# Designing a nanobody against a DUF4242 protein

The target is a DUF4242 domain-containing protein from a Dehalococcoidia bacterium.

Target sequence: MPLYRIRRDVGEISQEDLDAASFRAIVCAPQFPGLKWVRSYWDRFGGRLDCIYEAVNAEQLEEHARVSRIPCDEVSEVTEMLPDTYLHG

Starting nanobody, numbered sequentially along the chain: QVQLVESGGGLVQAGGSLRLSCAASGSIPSNNIRGWYRQAPGKQRELVAAIDSSGLIYYADSVKGRFTISRDNAKNTVYLQMNSLKPGDTAVYYCNLLQFRGGRMFVYWGQGTQVTVSS

Structure prediction before any mutation:
Amino acid sequence: MPLYRIRRDVGEISQEDLDAASFRAIVCAPQFPGLKWVRSYWDRFGGRLDCIYEAVNAEQLEEHARVSRIPCDEVSEVTEMLPDTYLHG
Amino acid sequence: QVQLVESGGGLVQAGGSLRLSCAASGSIPSNNIRGWYRQAPGKQRELVAAIDSSGLIYYADSVKGRFTISRDNAKNTVYLQMNSLKPGDTAVYYCNLLQFRGGRMFVYWGQGTQVTVSS
């Protein structure tokens, strides 16, 4: 399953609003077979989220964002790199 | 193991009401999300409403103000009160239960109940 990074420009979002957005993301996900939220990183001072998802394609993630009413400012296919992959062992 | 059984579907005139029920049985986790989804012929399944164990609720825009989700934890049952029904609400309605374990989401689906709204 391809892996994507989504940049979301959220600005000065409160924890309460972020929790509500996260709930929407979770409950909208079952509409999209193969779509799986993996993890997110919240840059509070920069007002940005970076969300890591598995999905069939970028269009699926754009539609998920529209249905869940969450910002979707950039979607990029990415490859995960882990230190363990580069260890001889 | 979780099993879900929907009931309460049927044929109703436009403007009418129906109440759907979804009873859960088996090993039901205390922290879960219950949802209602619907699928009309030739369309993708879409979220209608969801409620978590703390009472946080979400409604699709198309049903806000007309549908009400609620849960009865003693009966392990979630309800969807559907008022002011329109022909566009015609679909098979599915309930589900979302559980998170080790950061992974597990989804259990009911078998569905038909709702038909005639003009």

However plausible, all structures and binding effects here are computed predictions, not measurements.

## CDR2 and the neighbouring loops

Do L56F, Y58F and F100E make the nanobody bind the target better? No, predicted binding is far worse than for the parent sequence, here the starting nanobody. In the parent, binder Leu56 rests on target Phe23, Tyr58 covers target Phe23, Arg24 and Val27, and Phe100 meets target Ile26. The variant cannot be placed reliably. Glutamate would suit nonpolar Ile26 poorly, but its effect is not isolated.

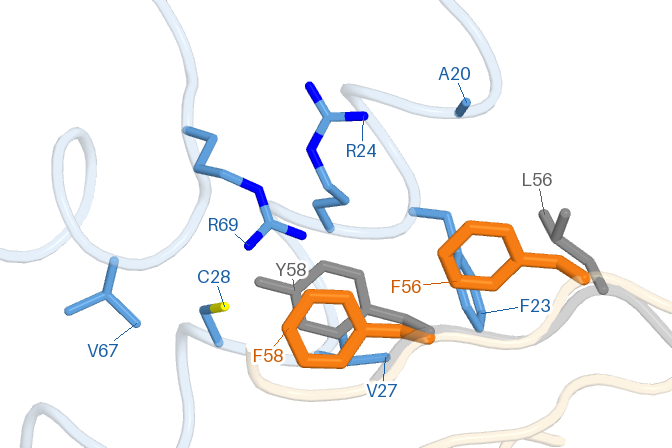
Y58F and L56F on the parent's pose near target Phe23, Arg24 and Val27, with old side chains gray, new ones orange and target residues blue. In every panel, a dashed line is a polar contact in that particular model; the description keeps to bonds found in a majority of the models.

What does D52N do to the interaction? Nothing notable; it is predicted to hold. Binder Asp52 and Asn52 both lie against target Phe23, which binder Ala50 now also reaches. The two side chains are similar in shape, so the charge seems dispensable. The parent stays.

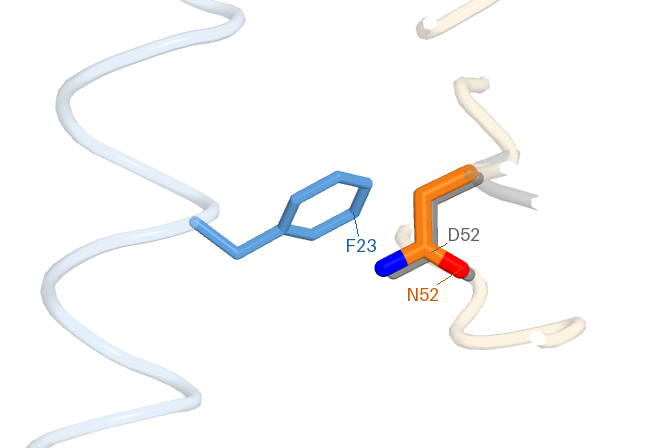
D52N beside target Phe23.

How do I33S, L56E and Y58W alter recognition of the target? Predicted recognition worsens. Binder Ile33 leans on target Phe23, whereas Ser33 only grazes it. Glu56 keeps its contact with that ring but brings a charge, and Trp58 retains target Phe23 and Arg24 while losing Val27. Thinner hydrophobic cover on the target helix may be the cost.

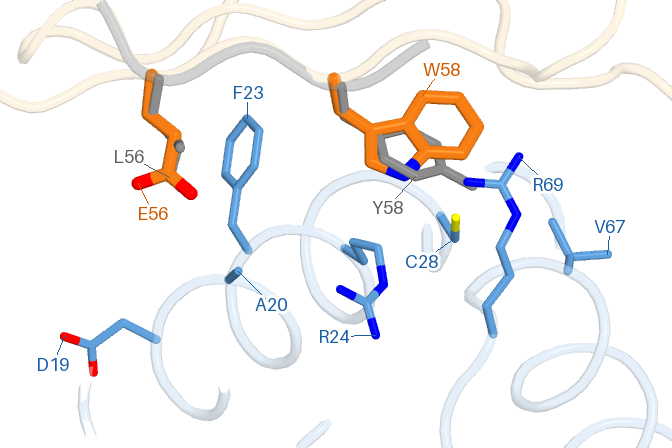
Y58W and L56E near target Ala20, Phe23 and Arg24.

If we swap in F100Y, does the binder hold on any differently? Not really; the modelled hold is much the same, and the mutation is left behind. Tyr100 loses the steady contact Phe100 makes with target Ile26, suggesting that this contact contributes little.

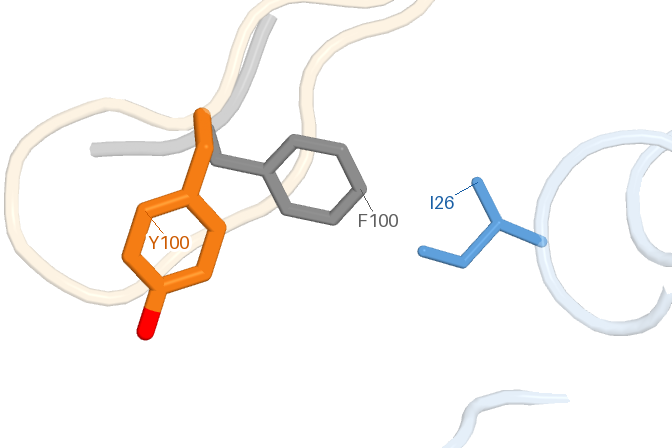
F100Y with target Ile26.

With A50L, L56V and Y58D introduced, is binding predicted to drop? Yes, sharply. The parent's small Ala50 fits against target Val27, beside the patch covered by binder Leu56 and Tyr58. No dependable complex emerges for the variant. Leucine could crowd Val27 and aspartate could be costly to bury, though neither cause is established.

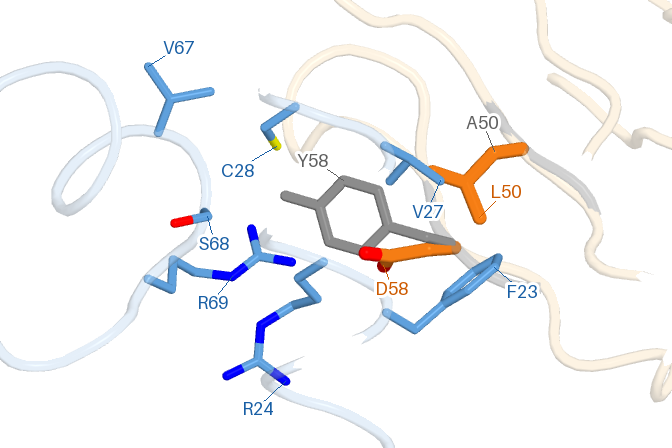
Y58D and A50L on the parent's pose, near target Phe23, Arg24 and Val27.

## The base of CDR3 and the helix-facing surface

Does N96D reduce the binder's hold? Yes, the predicted hold is greatly reduced. Binder Asn96 only brushes target Pro30, yet this mutation alone leaves no convincing bound arrangement. So light a contact does not explain the loss; perhaps a charge is poorly tolerated at the base of CDR3.

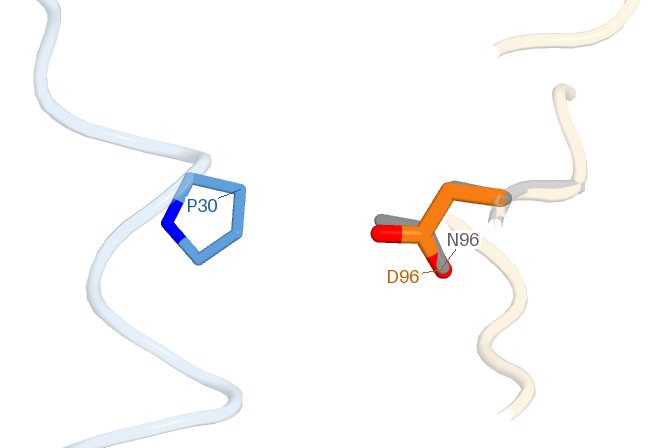
N96D on the parent's pose beside target Pro30.

Do A50L, D52Y, R104E and M105H improve binding? No, it is predicted to be far worse. Binder Arg104 sits near target Lys36, so reversing its charge might relieve repulsion, and Met105 only skims the target. Meanwhile, binder positions 50 and 52 gain bulk against target Val27 and Phe23. Crowding is plausible, but the variant has no trustworthy placement to confirm it.

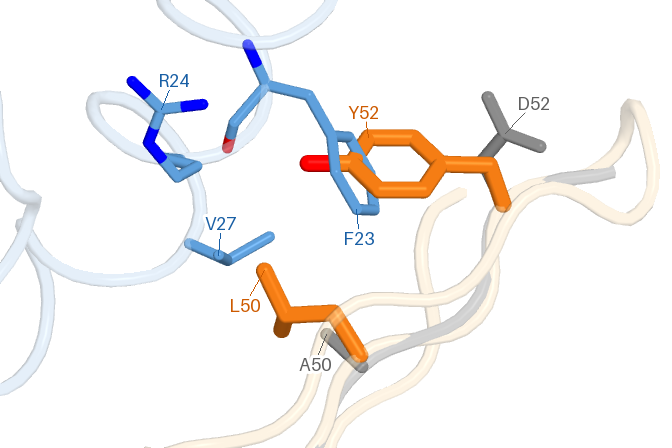
D52Y and A50L on the parent's pose, with target Phe23, Arg24 and Val27.

What do I33S, A50K, D52Y and N96S do to the interaction? They loosen it greatly in the prediction. Binder Ile33 and Asp52, both against target Phe23, change size, and a long, charged lysine replaces the methyl group facing target Val27. That looks unsuitable for a nonpolar patch, although the new contacts are too uncertain to read.

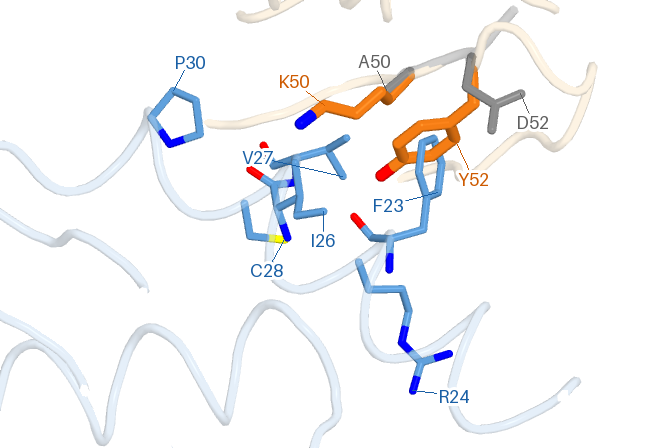
D52Y and A50K on the parent's pose, near target Phe23, Ile26 and Val27.

How do I51V, L56P and N96T alter recognition? Modelled recognition becomes far worse, with no settled binding geometry. The parent's Ile51 and Asn96 hardly reach the target, while Leu56 sits on target Phe23. Proline may distort CDR2, or the binder may need Asn96 for its own structure.

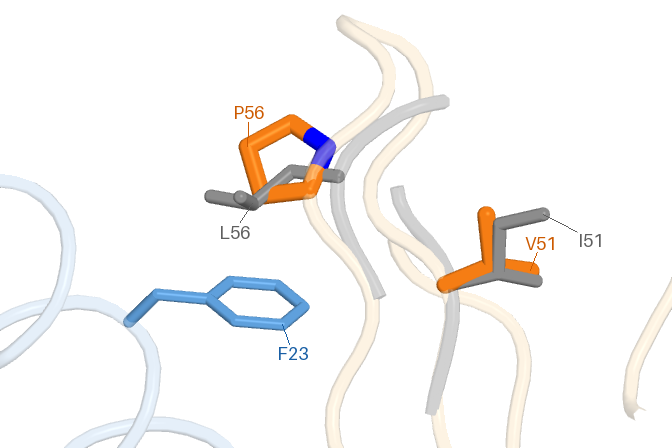
L56P and I51V on the parent's pose beside target Phe23.

## CDR2 and the body of CDR3

If we swap in D52N, Y58T, G103R and M105L, does the hold change? Yes, the binder is predicted to hold on better, and this design becomes the parent sequence. The smaller Thr58 keeps target Phe23 but gives up Arg24 and Val27, while Asn52 stays on Phe23. Binder Ala50 gains contact with that ring, and binder Asp61 settles against target Arg69.

There are apparent costs too: Arg103 approaches the like-charged target Arg39, Leu105 has no lasting contact, and binder Tyr37 loses packing against target Pro30 and Gln31. The contacts do not clearly explain the gain. Since D52N alone is neutral, the other mutations probably contribute.

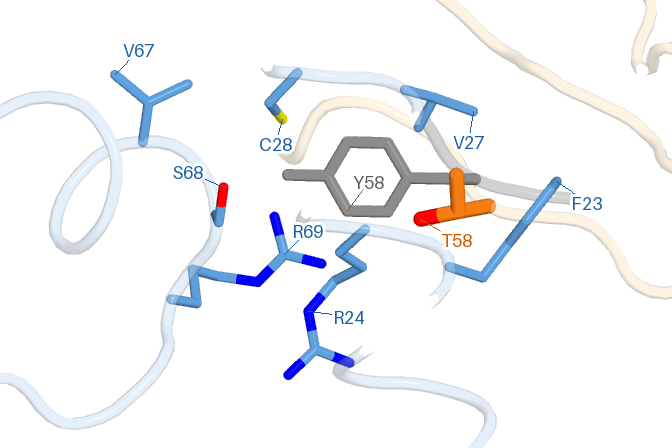
Y58T near target Phe23, Arg24, Val27 and Arg69.

With I57E, T58S, L98F and F100Y introduced, is binding predicted to drop? No, it stays about level, and the parent is retained. Binder Leu98 only grazes target Ile26 and Pro30, whereas Phe98 presses on both and on Val27. Tyr100 eases away from Ile26, Ser58 keeps target Phe23, and Glu57 remains peripheral. Binder Asp61 loses its packing against target Arg69, so gains and losses may cancel.

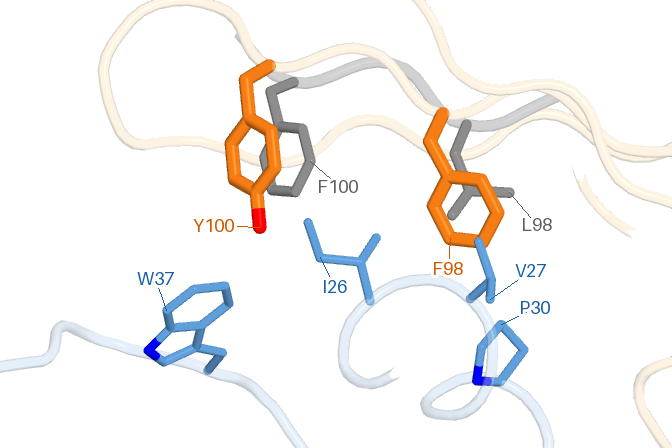
L98F and F100Y with target Ile26, Val27, Pro30 and Trp37.

Do A50V, N52S, L56I and F100W reduce the hold? Yes, the computed hold falls steeply, and no credible complex is found. The parent's Ala50, Asn52 and Leu56 gather around target Phe23, with Phe100 on target Ile26. Valine and isoleucine branch close to the backbone and may fit this snug surface badly.

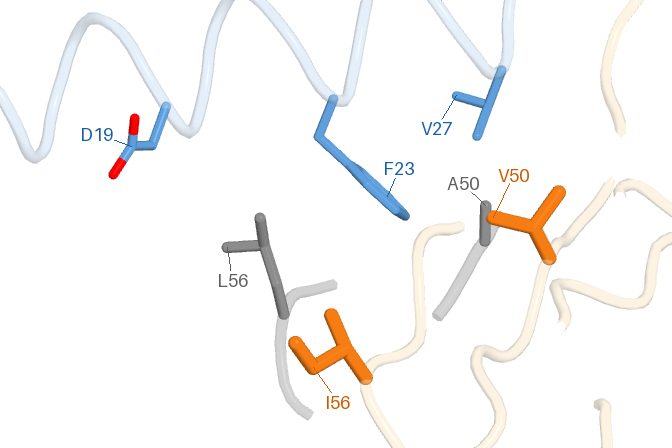
A50V and L56I near target Asp19, Phe23 and Val27.

Do N52D, L56F, I57E and T58I make the binder bind better? No, it is predicted to bind worse, and in a different orientation. Binder positions 52, 56 and 58 all leave target Phe23. Asp52 forms a salt bridge with target Arg24, Phe56 meets target Arg24 and Arg69, Ile58 meets target Arg24 and Cys28, and Glu57 just brushes Arg69. These contacts apparently fail to make up for leaving the aromatic ring.

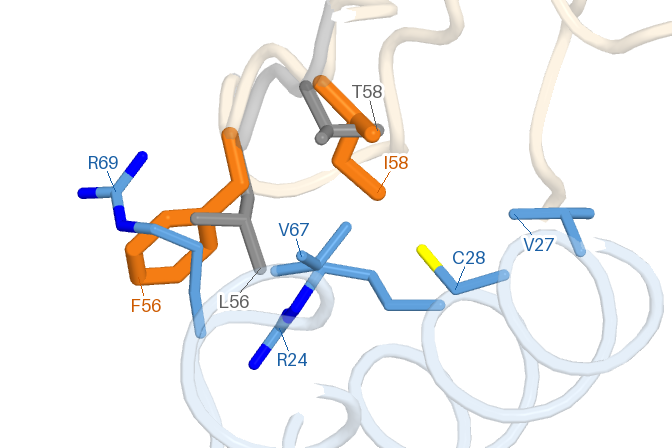
T58I and L56F near target Arg24, Cys28 and Arg69, with the parent laid onto the new pose.

What do T58V, Y59N and N96Q do to the interaction? They are predicted to loosen it severely, leaving the binder's position uncertain. Valine removes the hydroxyl of Thr58, which lies against target Phe23. Binder Tyr59 has no stable target contact and Asn96 scarcely reaches target Pro30, so the damage may be indirect.

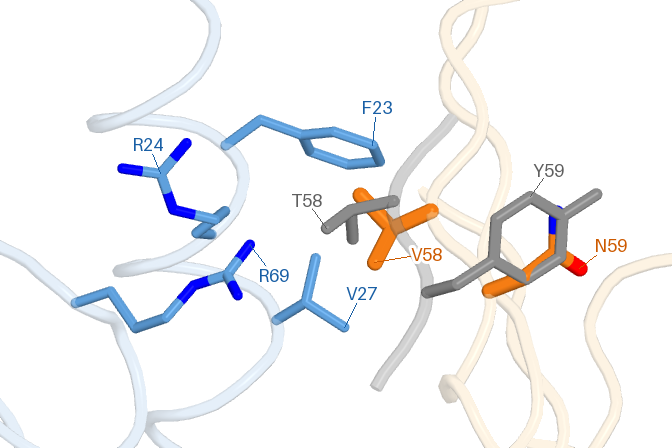
T58V and Y59N near target Phe23, Arg24, Val27 and Arg69.

How does F100Y alter recognition in this parent? Predicted recognition is essentially unchanged, so Phe100 stays. This time both rings lie against target Ile26, and the added hydroxyl seems to offer nothing.

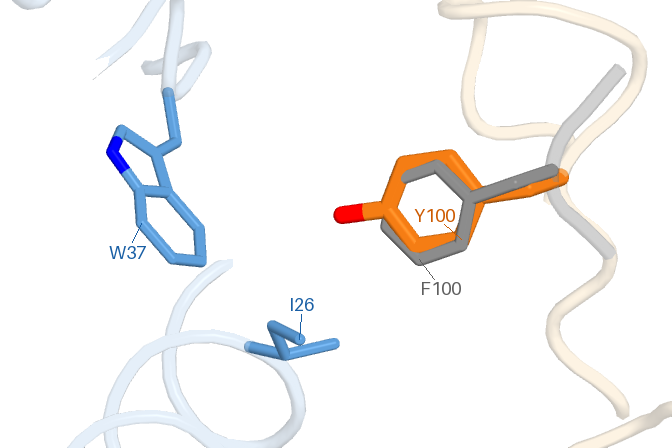
F100Y with target Ile26 and Trp37.

If we swap in I33W, N52V, F100M and R103E, does the binder hold on differently? Yes, it loses much of its predicted hold and has no reliable placement. Glu103 could in principle complement target Arg39, and methionine could still suit target Ile26. However, binder Ile33 and Asn52 both adjoin target Phe23, where a bulky tryptophan or branched valine may not fit.

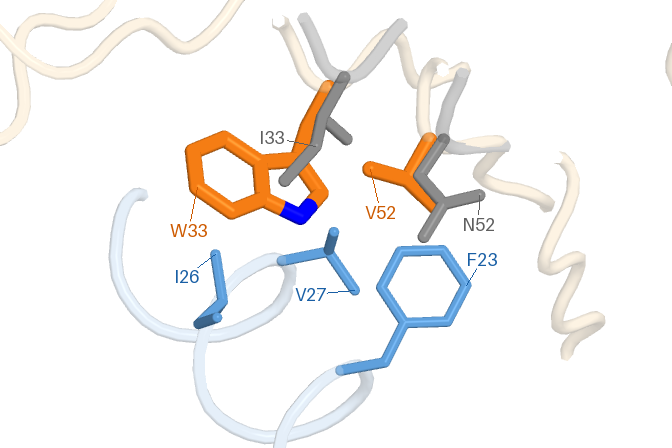
I33W and N52V near target Phe23, Ile26 and Val27.

## CDR3 and the rim of the interface

With Y59W, F100W and R103K introduced, is binding predicted to drop? Yes, it drops. Trp59 makes only glancing contact with target Arg69, and Trp100 loses target Ile26. Lys103 avoids target Arg39, but binder Arg104 now approaches target Lys36, seemingly trading one repulsion for another. Binder Asp61 also loses its packing against Arg69.

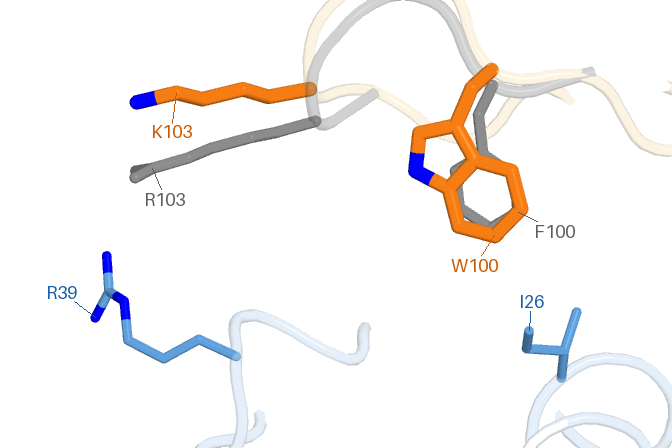
R103K and F100W with target Ile26 and Arg39.

Does R104N reduce the hold? No, the predicted hold becomes firmer, and this design becomes the parent sequence. Binder Arg104 has no persistent contact in the preceding parent, whereas Asn104 hydrogen-bonds to target Lys36. A neutral amide probably suits the lysine's surroundings better than another positive charge.

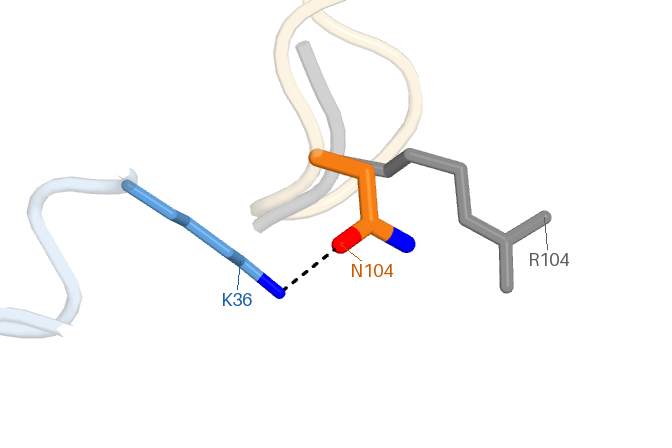
R104N beside target Lys36.

Do I57T, L98F and V107T make the binder bind better? Yes, predicted binding goes up, and all three are kept. Binder Leu98 touches target Ile26 and Pro30, and the broader Phe98 adds Val27. Thr57 remains marginal, while Thr107 gives up valine's contact with Pro30. Binder Tyr37 gains packing against target Val27 and Pro30, and binder Leu56 reaches target Ala20, although the Asn104 hydrogen bond disappears. Fuller cover of the helix may explain the gain, but L98F is never tested alone and also appears in a neutral design.

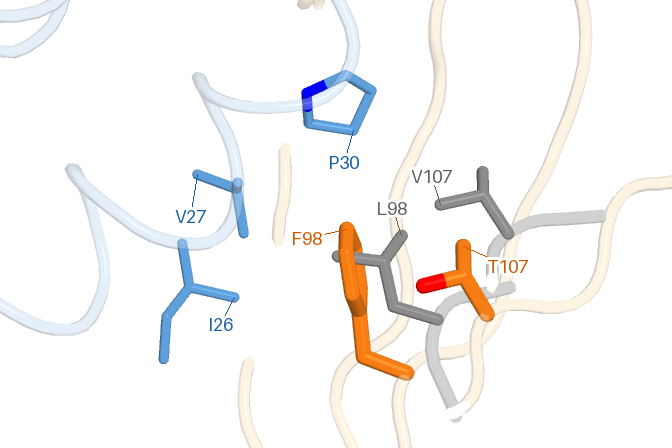
L98F and V107T with target Ile26, Val27 and Pro30.

## The whole interface

The best design overall carries D52N, I57T, Y58T, L98F, G103R, R104N, M105L and V107T, and is predicted to bind far better than the starting nanobody, in a confidently modelled complex.

Its sequence: QVQLVESGGGLVQAGGSLRLSCAASGSIPSNNIRGWYRQAPGKQRELVAAINSSGLTTYADSVKGRFTISRDNAKNTVYLQMNSLKPGDTAVYYCNLFQFRGRNLFTYWGQGTQVTVSS

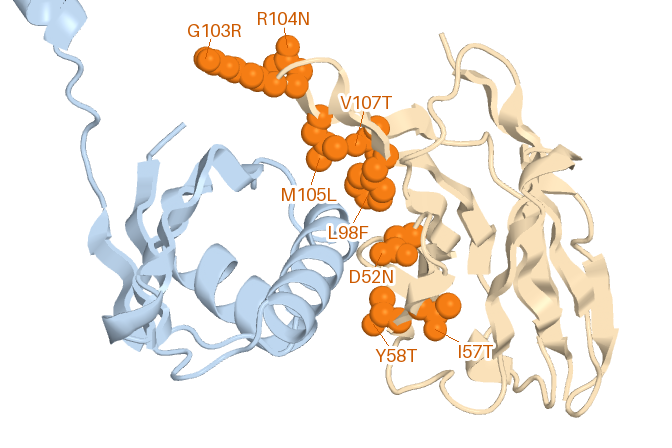
The whole complex, with the target pale blue, the binder pale orange and mutated side chains as orange spheres.

The predictions favor a close, largely nonpolar fit over the target's helical Phe23, Ile26, Val27 and Pro30. Around Phe23, the binder offers aliphatic Ile33 and Leu56, tiny Ala50, and compact polar Asn52 and Thr58. Binder Leu47 and the aromatic Tyr37, Phe98 and Trp109 cover the stretch from target Ile26 to Pro30.

Polar contacts border this patch. Binder Asp61 pairs with target Arg69, Thr58 hydrogen-bonds to target Arg24, and the backbone of binder Tyr59 bonds to both arginines. Binder Tyr37 and Gln44 bond to the target backbone at Val27 and Gln31. Asparagine is favored over arginine at binder position 104, the only gain traced to a single mutation, while position 100 accepts phenylalanine or tyrosine.

The predictions argue most directly against aspartate at binder position 96. Every other design replacing Asn96, enlarging Ala50, or changing Ile33 or Leu56 also fares worse, though always with accompanying mutations, so keeping those residues is the cautious choice.